Designing a minibinder against an SgcJ/EcaC family oxidoreductase

An arginine stands out from a strand of our target, offering a positive charge beside a stretch of hydrophobic side chains. The target is an SgcJ/EcaC family oxidoreductase from an Acidobacteriota bacterium, and our 78-residue minibinder lays two helices across this surface. Every structure and outcome here is computed, and none is measured.

Target sequence: MKRLIHLLVPVCLAGSLFAGDSQTDIDRDVWDVIRRTVVESDIEGMAATYHPDAVFVFPGGTRLIREQLAEWGRDMVEMKAAGTTAKVAFRFTERQVDEHTAFEVGMFKYTATTKSGESTSYHVPFEALLVKKDGRWLMMMERQHAQVGEDAWNASQPLRAGS

Starting binder: MEGLSREEKIMALLKIVSLVLDLFEALREAGREIFREEGLSEEEREEYRRFRRSLREAKRRVISMLMEIIRELAEEEE

Here is the predicted structure of the unmutated complex.
Amino acid sequence: MKRLIHLLVPVCLAGSLFAGDSQTDIDRDVWDVIRRTVVESDIEGMAATYHPDAVFVFPGGTRLIREQLAEWGRDMVEMKAAGTTAKVAFRFTERQVDEHTAFEVGMFKYTATTKSGESTSYHVPFEALLVKKDGRWLMMMERQHAQVGEDAWNASQPLRAGS
Amino acid sequence: MEGLSREEKIMALLKIVSLVLDLFEALREAGREIFREEGLSEEEREEYRRFRRSLREAKRRVISMLMEIIRELAEEEE
């Protein structure tokens, strides 16, 4: 019996590629989504960045993330009704990323702009604990500290990738 | 932690992480105060850099260990 066909074997790419580092994956799955959902007032999209068992930690205590998300959702409804828009920016000073867990330290700047164009901002130092579940990164803890001034924000510098 | 639900265990462990973060910050502040009060020789500056590096490494190891426990609990069926 003749061999009829030699099939081309596809080349298996088995090497380590630079197909995104874990920081880039966390930015895609969590921080970029949060930035977008703040702009869009999309509480459901924001909620999807958290593990269901996640907690929110603040100077007054600790609560389940679902309780905090309910509060943020009510805030978004009120802002949308008032014509107030919002945005958020993130800066990180420490990003410790392992295969399935991460710990990140940073500061966010939240800016609200009224319908008349007046803007206010506040700045919050925070830590995040993250887990990777089913190929996606999710926040497991968000710990926010007391607000700080613009000087602290201006002094903070992003952690450079690969430096 | 006998009799705690999975969710209560995760909450307790995350509160422990918060305390650990506060501890390491206190240690960092103490080191800064000790090495700030006197003019530093080059040997003392090198000792301070080593202390800071060791502290970061210890923090990293403790956080990683706690997070693996938390992740495993979070992956249990509901």

Each step makes its swaps in the current lead, the best binder so far. Residues belong to the binder unless identified as the target's.

Step 1. True or false: K15Q+L21D would outperform the starting design? Prediction: false, it falls far behind. L21 rests against target F103, E127 and R143, whereas D21 brings a negative charge near target E94 and E127, making repulsion a likely cause. Q15 forms a hydrogen bond to target T62, which K15 only leans on, but its own effect cannot be separated.

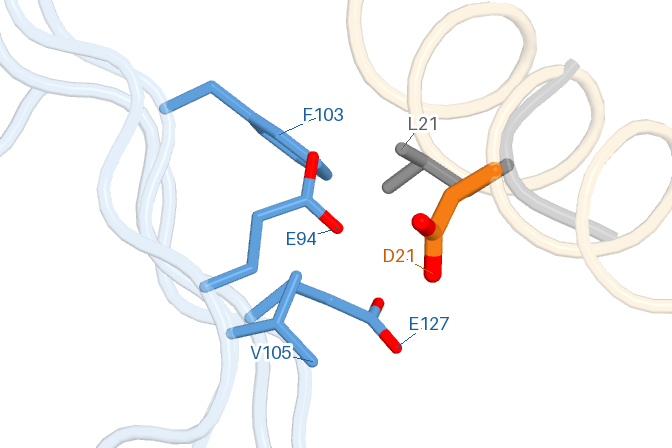
L21D near target E94, F103 and E127, with the old binder overlaid on the new pose, the old side chain gray, the new one orange and target residues blue. Throughout, dashed lines are the polar contacts of just the one model drawn; a bond that most other predictions lack is treated as absent in the text.

Step 2. Is E7T+M67R+A74M favourable or unfavourable for binding? Prediction: neither; it looks neutral. T7 removes a negative charge near target D53, R67 adds a salt bridge to target D98, and M74 reaches target V131 and M140. Meanwhile S18 and S64 each lose a hydrogen bond, so gains and losses may cancel. We keep the starting design.

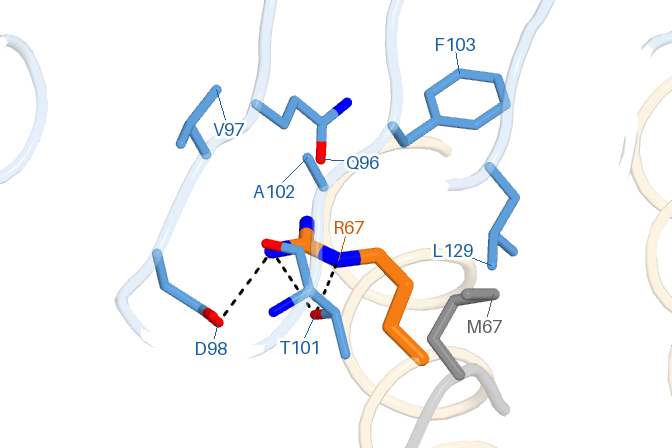
M67R among target Q96, D98, T101 and L129.

Step 3. If you tried S18L+D22Q+R60L, what would you anticipate? Prediction: a steep decline in binding. L18 finds hydrophobic partners in target V57 and M141, but the hydrogen bond from S18 and the salt bridge from D22 to target R143 both disappear. L60 also gives up a backbone hydrogen bond with target Q96. The new packing apparently cannot replace these polar links.

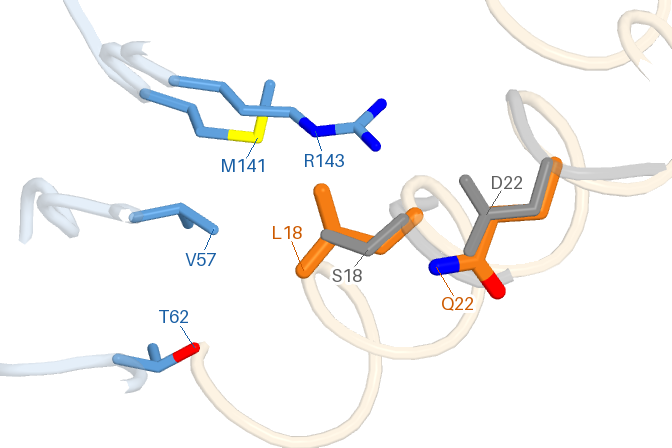
S18L+D22Q near target V57, M141 and R143, with the old binder overlaid on the new pose.

Step 4. Is binding increased, decreased or unchanged by S18N+I63M? Prediction: decreased. N18 hydrogen-bonds to target R143, replacing the backbone hydrogen bond of S18, and M63 sits on target F103 as I63 does. These contacts do not explain the decline.

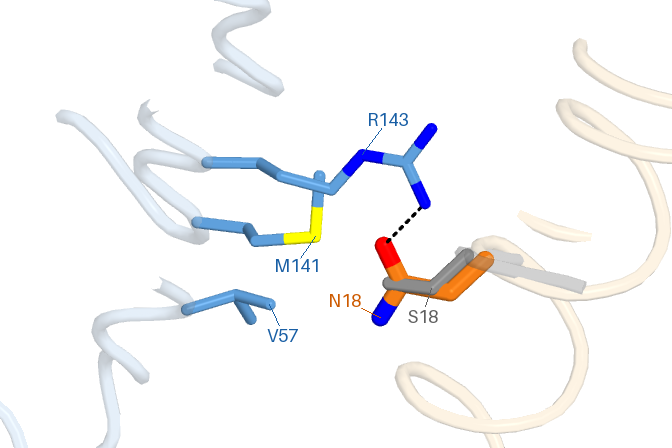
S18N beside target V57, M141 and R143.

Step 5. Is R6Y+R71I+A74G worth pursuing? Prediction: no, it binds far worse. Y6 trades a salt bridge with target D53 for a hydrogen bond and packing. I71 keeps target V131 but lets go of target H100 and T101, while G74 loses target H51. Thinner contact may be responsible, and glycine also tends to destabilize helices.

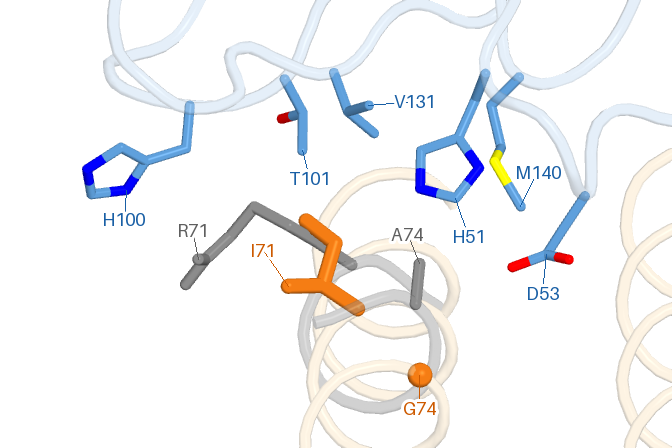
R71I+A74G near target H51, H100, T101 and V131.

Step 6. Does I10E+A74H weaken or strengthen the association? Prediction: it weakens it greatly. In the current lead, I10 lies against target D53 and A74 against target H51. The variant cannot be placed reliably, so its contacts are unknown, and repulsion between E10 and target D53 is only a guess.

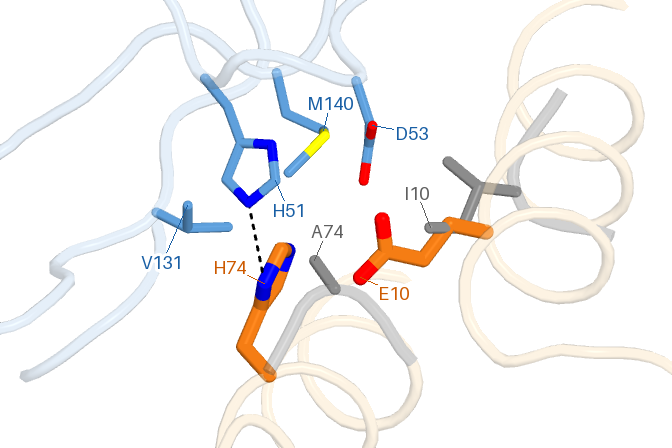
I10E+A74H with target H51, D53, V131 and M140.

Step 7. True or false: K59E+R60F+I63F would outperform the current lead? Prediction: false, it does much worse. E59 forfeits the salt bridge to target E94, and F60 the backbone hydrogen bond with target Q96. Both rings touch more of the target, but the binder shifts and V17 leaves target L129. Charge reversal and added bulk may each contribute.

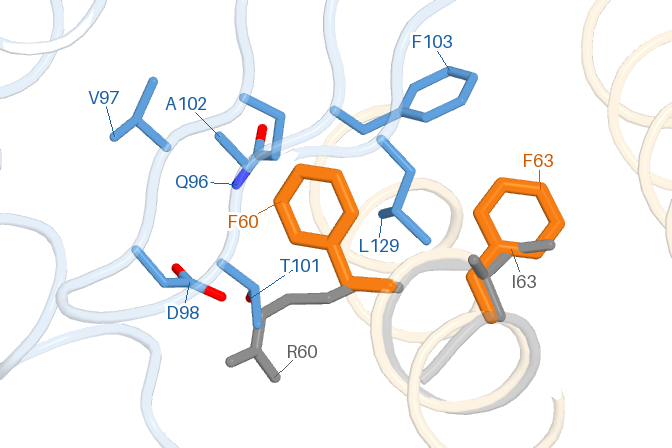
R60F+I63F near target Q96, F103 and L129, with the old binder overlaid on the new pose.

Step 8. Would you call K59R+A74V favourable or unfavourable for binding? Prediction: favourable. R59 preserves the salt bridge to target E94 and the contact with target F103. Where A74 meets target H51, V74 nestles against target K133 and M140. That may be a better fit, although neither swap is tested alone. This variant becomes the current lead.

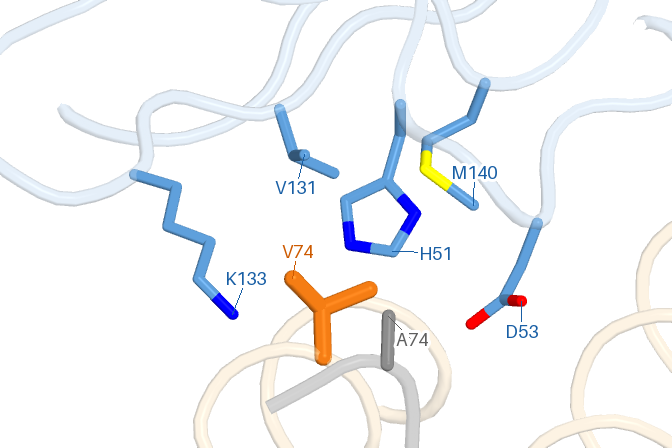
A74V among target H51, K133 and M140.

Step 9. What would you expect from E7N+L14F+E68P? Prediction: a decline in binding. N7 only grazes target D53. F14 keeps the leucine's contacts and adds target L129 and M141, while V17 loses its hold on target L129. Position 68 hardly meets the target, but proline there could distort the second helix.

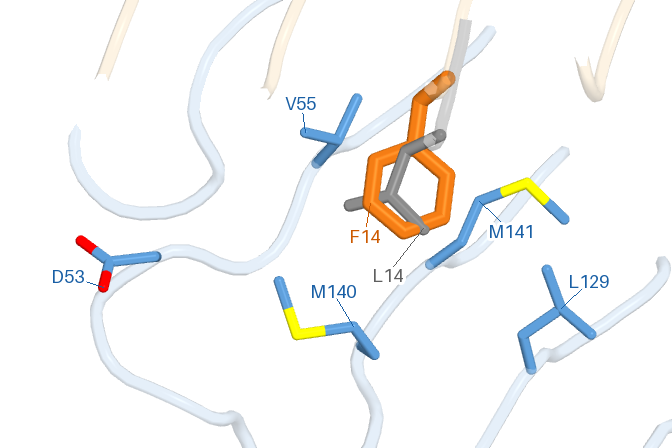
L14F beside target V55, L129, M140 and M141.

Step 10. Does E7K+S18N+E25D leave binding increased, decreased or unchanged? Prediction: increased. K7 turns a like-charge encounter with target D53 into a salt bridge. N18 keeps a hydrogen bond to target R143 and adds contact with target V57. Unlike the unengaged E25, D25 forms a salt bridge with target R143, despite lying near target E127.

Since S18N also appears in the decline at step 4, the new charge pairs are the more tempting explanation, though unproven. All three swaps enter the current lead.

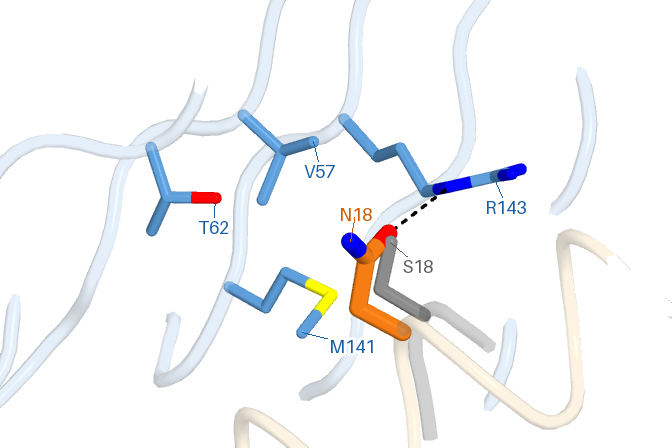
S18N with target V57, T62, M141 and R143.

Step 11. Is K7R+R59H+M67K worth pursuing for binding? Prediction: no, it binds worse. R7 maintains the pairing with target D53, but H59 loses the salt bridge to target E94. K67 gains one with target D98 while bringing charge against hydrophobic target F103 and L129. Since the arginine at 67 in step 2 comes with no net loss, suspicion leans toward H59.

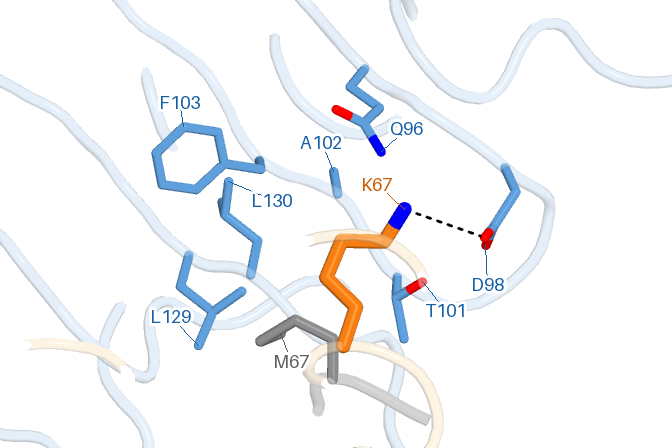
M67K near target D98, T101, F103 and L129.

Step 12. Does R28A+R71K weaken or strengthen the association? Prediction: it does neither. Position 28 has no lasting target contact with either side chain, and K71 lies against target H100 and T101 just as R71 does. The current lead stays.

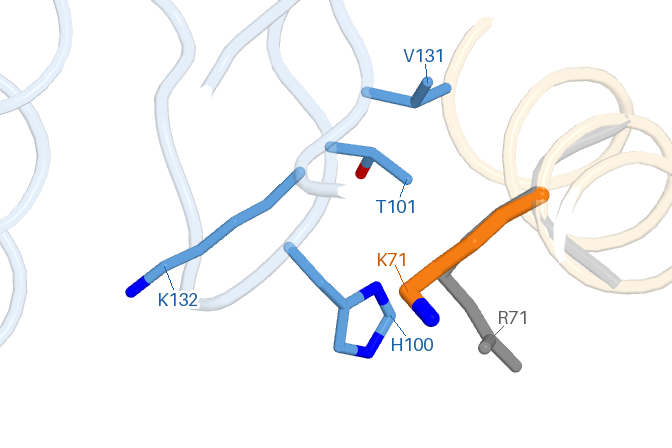
R71K beside target H100, T101, V131 and K132.

Step 13. True or false: M11Y+R71K would outperform the current lead? Prediction: false, the two roughly tie. Y11 covers target V55 and L64 like the methionine, suggesting room for a ring but no reward for it. K71 again keeps the arginine's partners. Neither swap is retained.

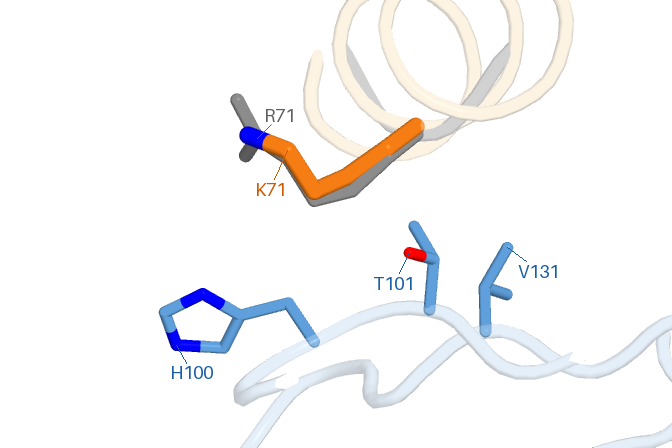
R71K with target H100, T101 and V131.

Step 14. Is R60N+E68F favourable or unfavourable for binding? Prediction: neither; it appears neutral. N60 exchanges the arginine's contacts with target Q96 for a hydrogen bond to target E94, perhaps an even trade. F68, like E68, merely brushes the target. The current lead stands.

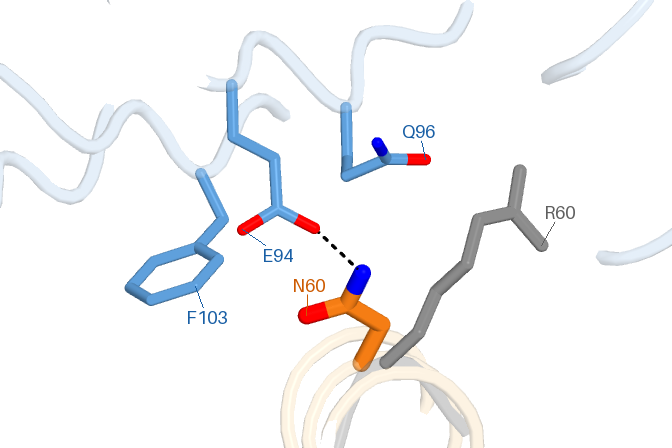
R60N near target E94, Q96 and F103, with the old binder overlaid on the new pose.

Step 15. If you tried K7E+N18G+L21V, what would happen to binding? Prediction: a large decline. E7 loses the salt bridge to target D53, and G18 no longer reaches target V57. V21 still touches target F103 but leaves target R143, which also loses its salt bridge with D25. Earlier leads carry E7 too, so the disturbance around the target arginine plausibly adds to the damage.

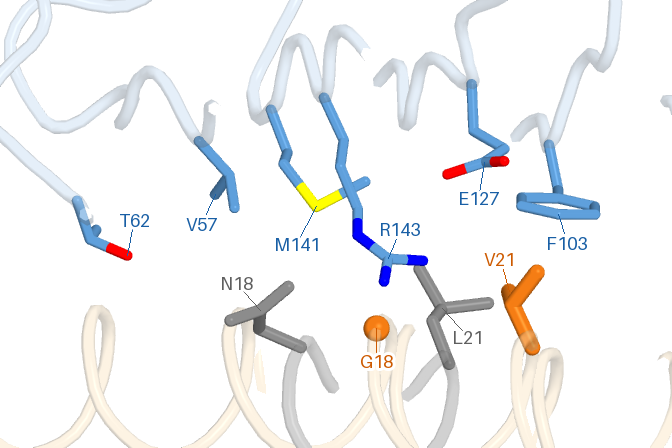
N18G+L21V near target V57, F103, E127 and R143.

Step 16. How would you classify binding after R6K+R71K: increased, decreased or unchanged? Prediction: essentially unchanged. In this background neither R6 nor K6 holds a steady target contact, and K71 preserves the contacts with target H100 and T101. These swaps are not carried forward.

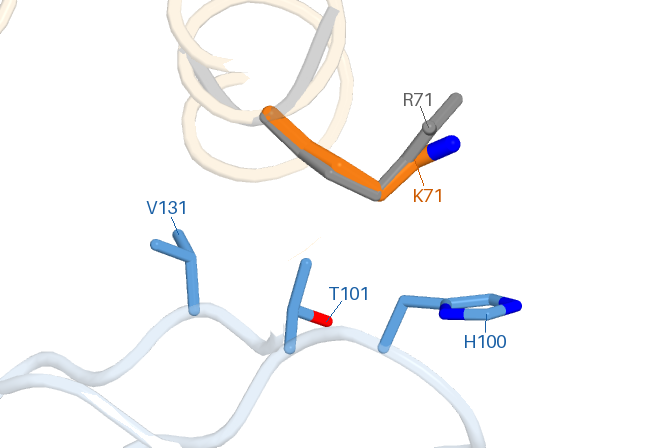
R71K next to target H100, T101 and V131.

The best design overall comes from step 10 and carries E7K+S18N+E25D+K59R+A74V. It is predicted to bind better than the start, with a confidently modelled interface.

Final binder: MEGLSRKEKIMALLKIVNLVLDLFDALREAGREIFREEGLSEEEREEYRRFRRSLREARRRVISMLMEIIRELVEEEE

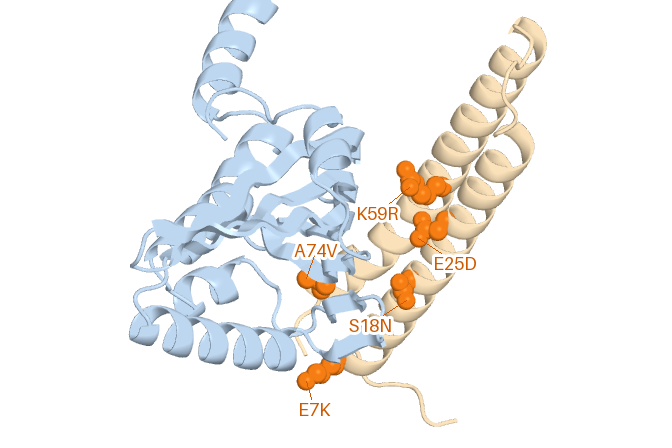
The final complex, with the target pale blue, the binder pale orange and side chains that differ from the start as orange spheres.

What, then, does this target want? The predictions favor complementary charges: a positive side chain at 7 for target D53, arginine or lysine at 59 for target E94, and acids at 22 and 25 for target R143, with a hydrogen-bonding residue at 18. Alongside these they favor hydrophobic cover, with M11, L14 and V17 over target V55, L129 and M141, L21 and I63 on target F103, M67 on target L129, and V74 against target K133 and M140. Position 11 also accepts tyrosine, and 71 accepts lysine.

Because every step combines swaps, the cautions are inferences. The predictions argue against acids at 7, 10, 21 and 59, against glycine or proline within the helices, and against trading the polar links to target R143 and E94 for extra bulk.